The binder covers a patch of a DUF86 domain-containing protein from Paenibacillaceae where a tryptophan-bearing loop runs into a helix with several nonpolar side chains, next to the end of another helix. All structures and binding effects described here are computed predictions, not measurements.

Target sequence: MKKIDVNKTLEEIDGEVWDDPGKTTKLIRTCHELRKVPLKDLTADNLRLMIGQKLNLEHLVPLALGILAKDPFVETQFYRGDLLAYVLKNTNEEFWNQHHDLYLELDEVMSVVKQTFEELSPLLNHFNPYQIE

Starting binder, a 68-residue minibinder: NKKEELKDFVLDLIDFVENGGHPFDFFEDIEEVEEIVEEAIELMSNKLLIKIGKNALEKYKELVAAQQ

Predicted structure:
């Protein structure tokens, strides 16, 4: 797996400094500014936001997977598991074919989630402590 | 000018889709919205505006389809 220097910004990594968008939405302004933040300083919510726009996936998905390896259900802004959901929704077969080592990391994360639901589902479905008629 | 009007349309579309607006409130048919966004993108040079504008168009199409 290619190592990522987390002391660098996305601008330093891809060698591009994009023009200021001028008067714009908060979403665009935030994405513009986040390209100037060292990768080590990006929060899980920053990653969710950028991945949601399919920006710099080859560098941001590995960072997200590192967080997801510790807690697949991490919540950023919306709900438990939303970071994982954004990774899944904003990537495709081509991306994972080009980054097979990352797919192995994702597969481990997904396996934890799948096992959690397999173990809990029958307990939730049959749990009735009150036996109400 | 036309360029600024087209940019403003794209920014409004981005705000609409990101804030969960109802498609009828933005009221344009999909083909007209797509034509406006494509024309705007040809006149814009900012990569984030272009990228996020295209994403917003795709999200708008998804929202309209979900109302069917």
């Amino acid at each position: 797996m290619k190592k990522i220097d987390v002391n660098k910004t996305l601008e330093e990594i891809d060698g591009e400094v994009w023009d200021d968008p001028g008067k714009t939405t908060k979403l665009i302004r935030t994405c513009h500014e986040l390209r100037k933040v060292p990768l080590k300083d990006l929060t899980a919510d920053n990653l969710r936001l950028m991945i949601g726009q399919k920006l710099n996936l080859e560098h941001l998905v590995p960072l997200a997977l590192g967080i997801l390896a510790k807690d697949p259900f991490v919540e950023t802004q919306f709900y438990r598991g939303d970071l994982l959901a954004y990774v899944l929704k904003n990537t495709n077969e081509e991306f994972w074919n080009q980054h097979h080592d990352l797919y192995l990391e994702l597969d481990e994360v997904m396996s934890v989630v799948k096992q959690t639901f397999e173990e809990l589902s029958p307990l939730l479905n049959h749990f009735n402590p009150y036996q109400i008629e | 000018n036309k360029k600024e009007e087209l940019k403003d349309f794209v920014l409004d579309l981005i705000d609409f889709v990101e804030n969960g607006g109802h498609p009828f409130d933005f009221f344009e048919d999909i083909e007209e919205v797509e034509e406006i966004v494509e024309e705007a993108i040809e006149l814009m040079s900012n990569k984030l505006l272009i990228k996020i504008g295209k994403n917003a168009l795709e999200k708008y199409k998804e929202l309209v389809a979900a109302q069917q």

In the starting model, the binder's first helix lays Lys7, Leu11, Ile14, Asp15 and Glu18 along the target stretch from Pro21 to Ile28. Binder Asn46, in a loop, meets target Asp19 and Pro21. The binder's third helix sets Lys47, Leu48, Leu49 and Ile52 against the surface around target Trp18, Ile28 and Cys31, while its Lys51 and Asn55 reach target Lys54 and Gln53, respectively.

Every mutation is in the binder. Each trial is compared with the baseline, meaning the best design so far.

Trial 1 changes Asn46 to His. With this mutation present, the binder's hold on the target is predicted to loosen. Histidine keeps both the hydrogen bond to the backbone of target Asp19 and the contact with target Pro21, so the contacts don't explain the loss. The starting design remains the baseline.

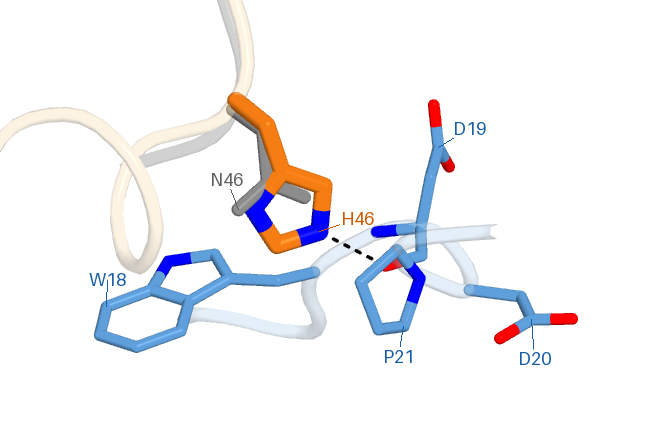
Asn46 to His, with the old side chain in gray, the new one in orange, and target Trp18, Asp19, Asp20 and Pro21 in blue. Each close-up shows one of several predicted models, with close polar atoms joined by dashes; the text follows the consensus of the predictions, so the two can differ.

Trial 2 changes Ile14 to Met in the first helix. Carrying it, the binder is predicted to bind far worse than the baseline. Isoleucine rests against target Thr25 and Ile28, whereas the methionine variant cannot be placed reliably. A compact, branched side chain may fit here better than a long, flexible one.

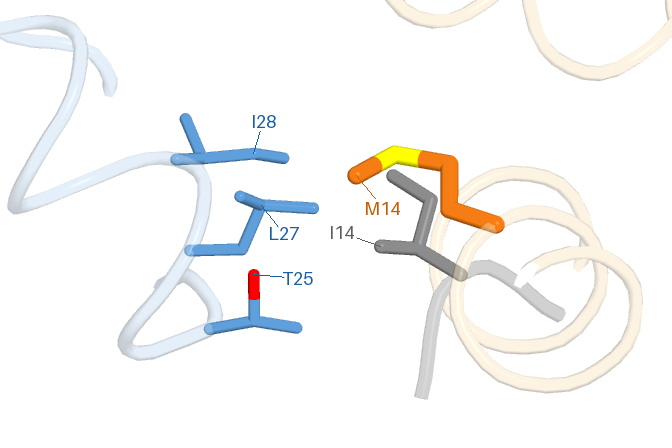
Ile14 to Met beside target Thr25, Leu27 and Ile28.

Trial 3 combines Asn46 to Ser with Ile52 to Asn. The expectation is that the pair weakens binding greatly. Binder Ile52 had touched target Leu27, Ile28, Cys31 and Gln53, and no dependable complex emerges for the variant. A polar amide on that largely nonpolar surface is a plausible cause, though the serine may contribute.

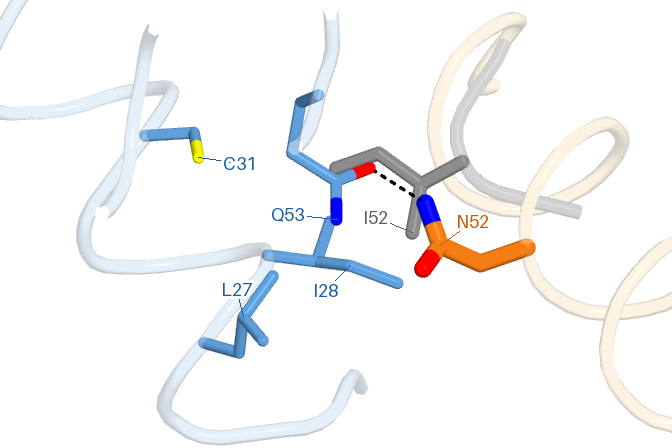
Ile52 to Asn among target Leu27, Ile28, Cys31 and Gln53.

Trial 4 pairs Phe24 to Tyr with Lys47 to Pro, and the computed call is improved binding. Binder position 24, in a loop, has no consistent target contact either way. Proline gives up the lysine's salt bridge to target Glu16 but stays against target Trp18. It may steady the start of the third helix, although neither mutation is tested alone. Both enter the baseline.

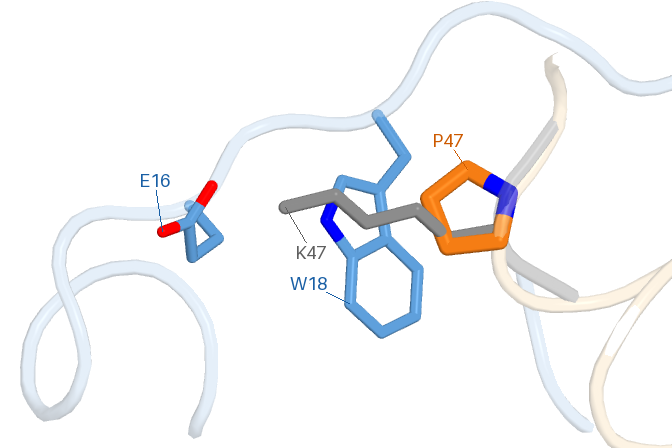
Lys47 to Pro near target Glu16 and Trp18.

Trial 5 brings in Asp8 to Ser and Leu11 to Ile. When introduced together, they are predicted to impair binding. The baseline's salt bridge from binder Asp8 to target Lys23 disappears, and isoleucine reaches only target Thr25 where leucine also met Thr24. Either loss on the first helix could matter, and neither mutation is kept.

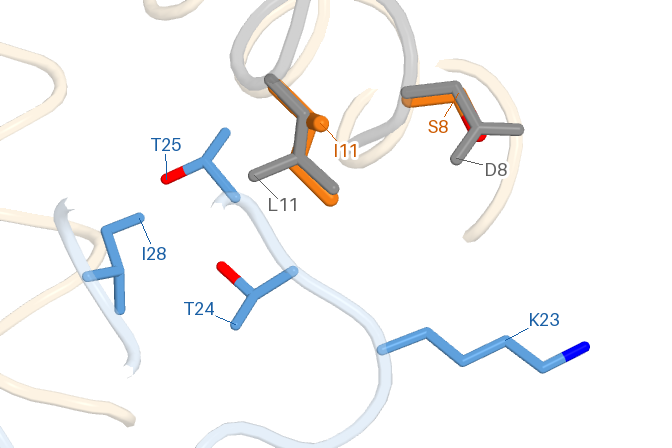
Leu11 to Ile and Asp8 to Ser, with target Lys23, Thr24, Thr25 and Ile28.

Trial 6 changes Ile52 to Gln. With glutamine there, the modelled hold loosens sharply. Isoleucine's fit against target Leu27, Ile28, Cys31 and Gln53 gives way to an uncertain placement of the binder. Since this mutation comes alone, it suggests more directly that the site needs a nonpolar side chain.

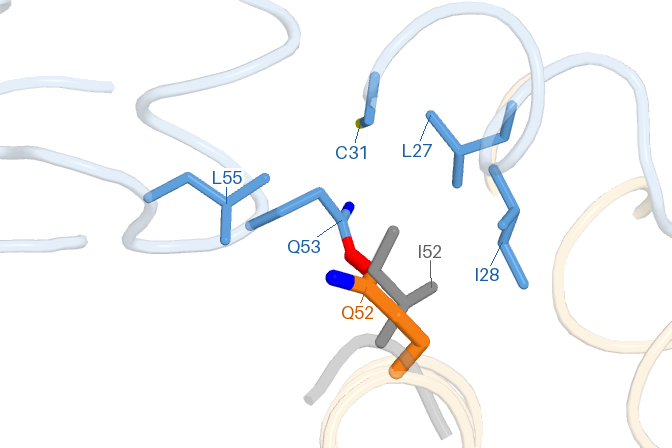
Ile52 to Gln with target Leu27, Ile28, Cys31, Gln53 and Leu55.

Trial 7 joins Pro47 to Ile with Leu48 to Phe. Carrying both, the binder is severely impaired in predicted binding. In the baseline, proline touches target Trp18, and leucine nestles among target Trp18, Cys31, His32 and Leu55. The variant has no trustworthy bound arrangement. The ring may crowd that pocket, but the loss of proline could also be responsible.

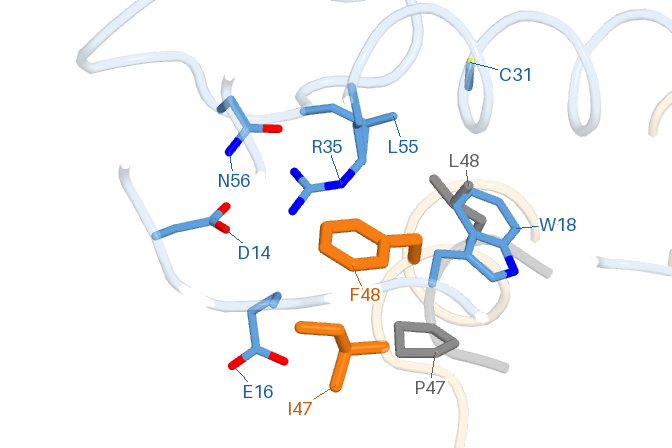
Leu48 to Phe and Pro47 to Ile, with target residues including Trp18, Cys31, Arg35 and Leu55.

Trial 8 changes Leu48 to Met. Going by the prediction, this weakens binding greatly. Methionine still meets target Trp18, Cys31 and His32, but trades target Leu55 for Arg35. Binder Lys51 picks up target Leu55, while binder Asn46 loses target Asp19 and Pro21, and binder Ile52 loses target Leu27. I infer that shape matters here, since even a nonpolar replacement disturbs its neighbours.

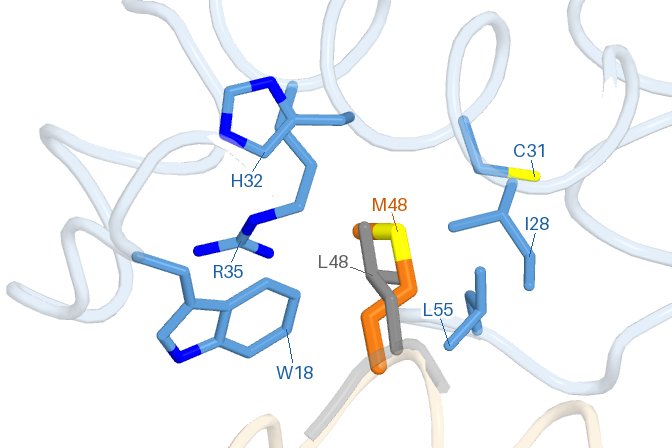
Leu48 to Met among target Trp18, Ile28, Cys31, His32, Arg35 and Leu55.

Trial 9 changes Leu49 to Glu in the third helix, and the prediction is better binding than the baseline. Glutamate keeps leucine's contact with target Ile28 and adds target Pro21, although binder Lys7 and Asn46 lose their contacts with that proline. Its carbon stem may cover enough nonpolar surface while its charged tip suits the polar loop nearby. Glu49 joins the baseline.

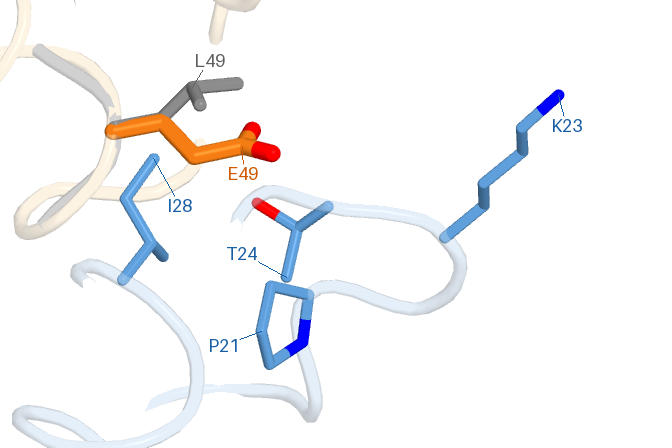
Leu49 to Glu with target Pro21, Lys23, Thr24 and Ile28.

Trial 10 changes Asp15 to Glu. Introduced into this binder, it has essentially no effect on predicted binding. Either acid leans on target Thr25, so the extra length seems tolerated. A salt bridge from binder Asp8 to target Lys23 appears in this model without evident benefit, and the baseline keeps Asp15.

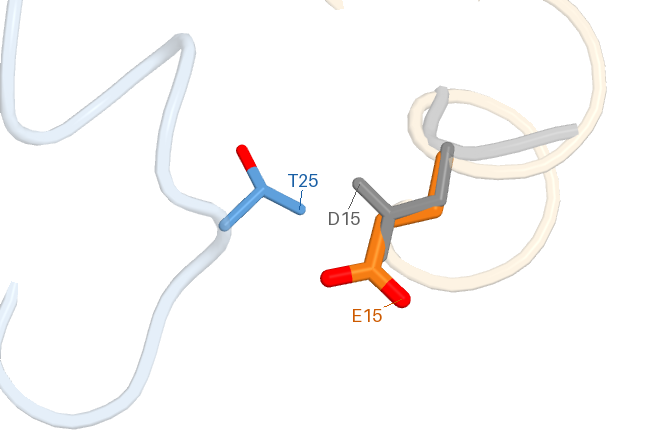
Asp15 to Glu next to target Thr25.

Trial 11 combines Pro47 to Ile with Ile52 to Lys. Provided both are present, the hold is expected to loosen drastically. The old residues met target Trp18 and the surface around target Leu27, Ile28 and Cys31, but the new ones cannot be located with confidence. Burying lysine's charge would probably be costly, though its effect is not separated from that of removing proline.

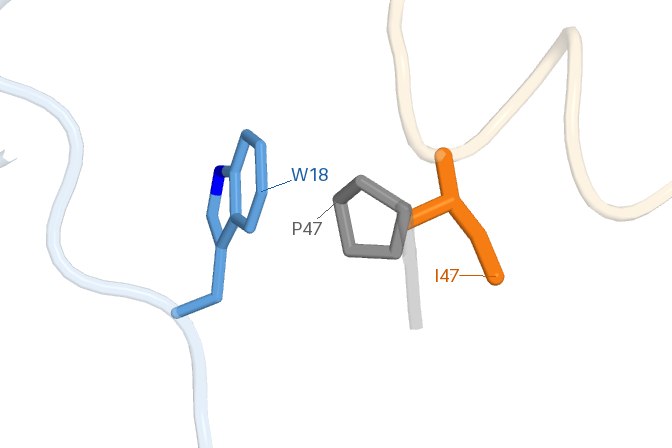
Pro47 to Ile beside target Trp18, with the variant laid onto the earlier design's pose.

Trial 12 pairs Leu48 to Arg with Glu49 to Asp. With these, the binder falls far below the baseline in computed binding. No reliable complex replaces leucine's pocket contacts or glutamate's contacts with target Pro21 and Ile28. Arginine brings length and charge to a mostly nonpolar site, and aspartate has less reach, so both could hurt.

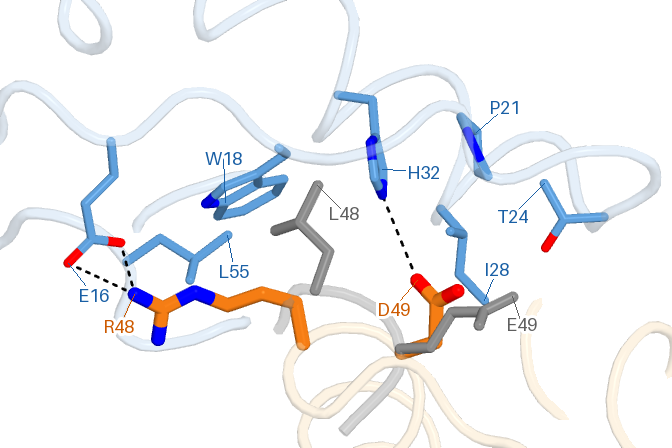
Leu48 to Arg and Glu49 to Asp, with target residues including Trp18, Pro21, Ile28 and His32.

Trial 13 combines Lys7 to Arg with Asn46 to His. My reading of the prediction is that they strengthen binding. Lysine had only grazed target Pro21 and Lys23, whereas arginine hydrogen-bonds to the latter's backbone. Histidine keeps the bond to the backbone of target Asp19 and adds contact with target Trp18 and Pro21. Binder Glu49 also gains a hydrogen bond to target Thr24.

Both mutations go into the baseline. The same histidine was unfavorable in trial 1, so the difference may lie in the arginine, the intervening mutations, or their combination.

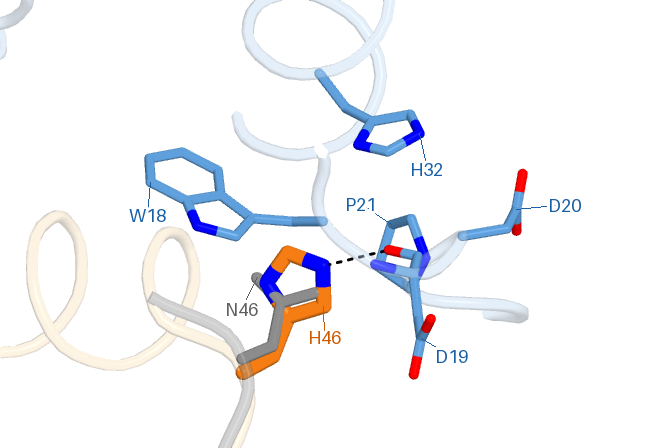
Asn46 to His with target Trp18, Asp19, Asp20, Pro21 and His32.

Trial 14 makes Asp15 to Lys and Glu18 to Asn, and the computed verdict is much weaker binding. The aspartate had rested on target Thr25, and the glutamate only brushed target Leu27 and Gln53. The variant's placement is uncertain. Those modest contacts don't explain so large a drop, though the first helix's altered charge might.

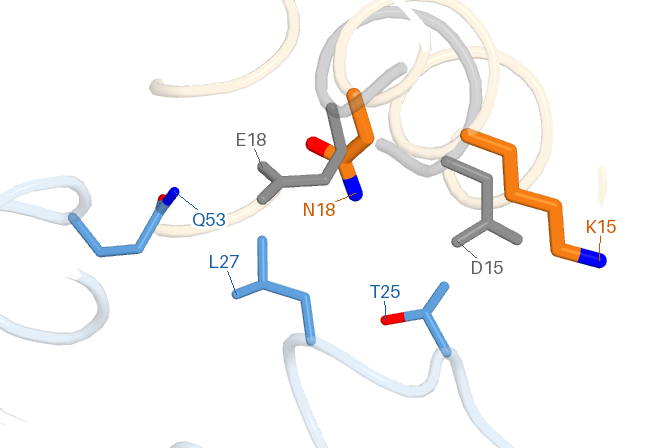
Glu18 to Asn and Asp15 to Lys near target Thr25, Leu27 and Gln53, with the variant overlaid on the earlier design's pose.

Trial 15 pairs Pro47 to Trp with Leu48 to Tyr. Once introduced, they are predicted to impair binding severely. Proline and leucine had both fitted against target Trp18, and the variant finds no convincing way to sit on the target. Two large aromatic rings are probably more than this space accepts.

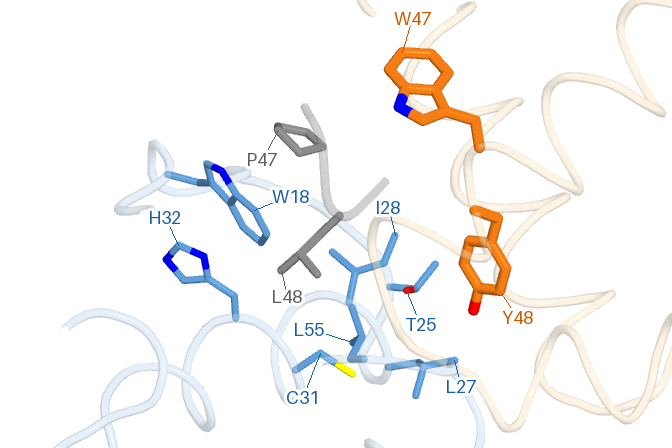
Leu48 to Tyr and Pro47 to Trp, superimposed on the earlier design's pose, with target residues including Trp18, Cys31, His32 and Leu55.

Trial 16 changes Pro47 to Ser. With serine present, the predicted hold becomes far looser. Proline's contact with target Trp18 has no dependable counterpart, because the complex is no longer well defined. This isolated mutation suggests that proline matters in itself, perhaps by laying its ring on the tryptophan, perhaps by stiffening the helix start.

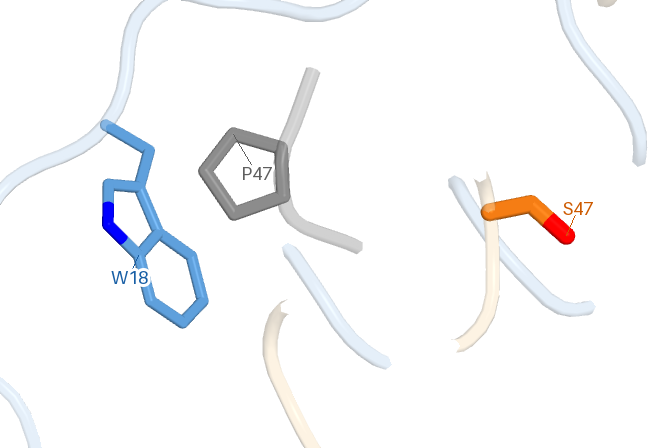
Pro47 to Ser beside target Trp18, with the variant placed in the earlier design's pose.

Trial 17 combines Leu11 to Gln with Leu48 to Tyr. Carrying them, the binder is expected to bind much more weakly than the baseline. One leucine had touched target Thr25 and the other filled the pocket beside target Trp18, while their replacements yield no reliable structure of the complex. Tyrosine's bulk is a likely problem, but the polar glutamine may add to it.

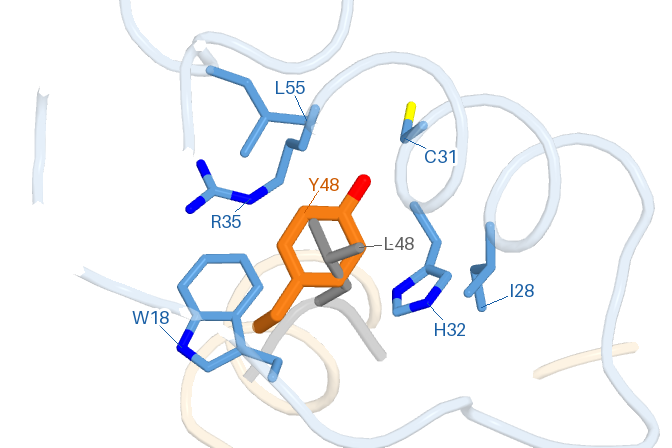
Leu48 to Tyr, laid onto the earlier design's pose, with target residues including Trp18, Cys31, His32 and Leu55.

Trial 18 pairs Leu48 to Ala with Ile52 to Phe. The expectation is that binding weakens greatly. Alanine retains only target Trp18. Phenylalanine gains target Trp18 and Leu55 but leaves Leu27, as if leaning into the vacated space. Binder Ile14, His46 and Pro47 lose target Ile28, Pro21 and Trp18, respectively. A new salt bridge from binder Glu58 to target Lys54 and a hydrogen bond from binder Lys59 to the backbone of target Gly52 apparently cannot compensate.

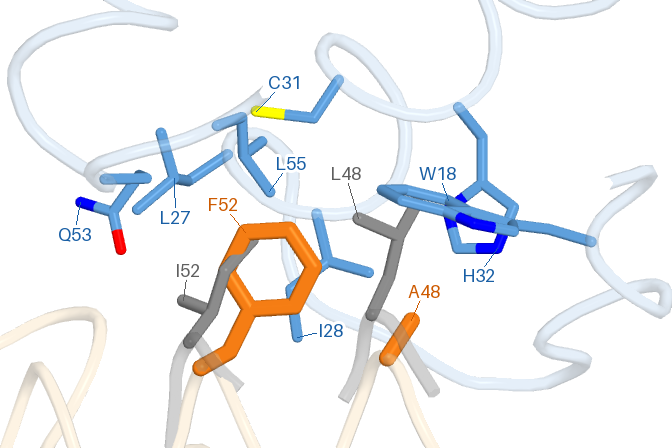
Ile52 to Phe and Leu48 to Ala, with target residues including Trp18, Leu27, Cys31 and Leu55.

Trial 19 changes Leu48 to Gln, and the modelled result is far weaker binding. Glutamine keeps target Trp18 but loses Cys31, His32 and Leu55. Binder His46 parts from target Asp19 and Pro21, and binder Ile14 from target Ile28, although binder Asn55 adds contact with target Gln53. Roughly matching leucine's size seems insufficient without its shape and nonpolar character.

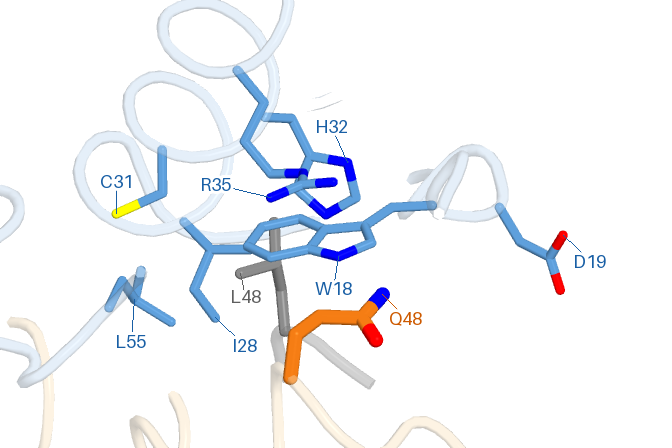
Leu48 to Gln, with target residues including Trp18, Cys31, His32 and Leu55.

The best design overall is the baseline from trial 13, predicted to bind far better than the start. It carries Lys7 to Arg, Phe24 to Tyr, Asn46 to His, Lys47 to Pro and Leu49 to Glu.

Final sequence: NKKEELRDFVLDLIDFVENGGHPYDFFEDIEEVEEIVEEAIELMSHPLEIKIGKNALEKYKELVAAQQ

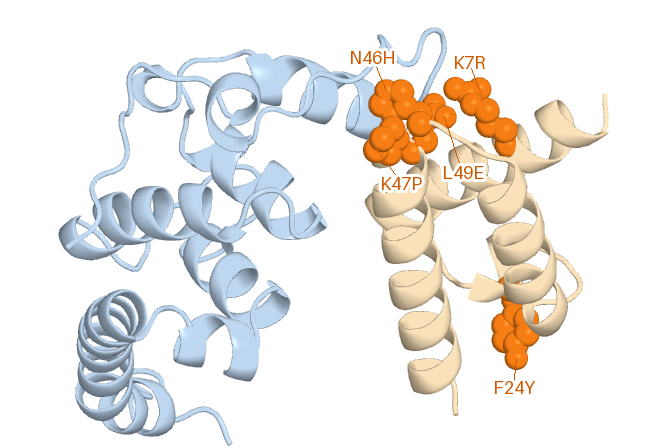
The whole final complex, with the target in pale blue, the binder in pale orange, and side chains that differ from the start as orange spheres.

Against this target, the predictions favor a core of branched, nonpolar side chains: binder Leu48 among target Trp18, Cys31, His32 and Leu55, with binder Ile52 and Ile14 over target Leu27 and Ile28. Beside that core they favor proline at binder position 47, against target Trp18.

Around the edge, they favor side chains that can hydrogen-bond. Binder Arg7 and His46, which helped as a pair, reach the backbone of target Lys23 and Asp19, while binder Glu49 and Asn55 bond to target Thr24 and Gln53. Either acid serves at binder position 15.

The predictions argue against glutamine at binder positions 48 and 52, methionine at 14 and 48, and serine at 47. Aromatic or positively charged residues in the core, and removal of acids from the first helix, also fare badly, though only paired mutations support those warnings. Extra polar contacts at the rim are not expected to make up for a poorly fitting core.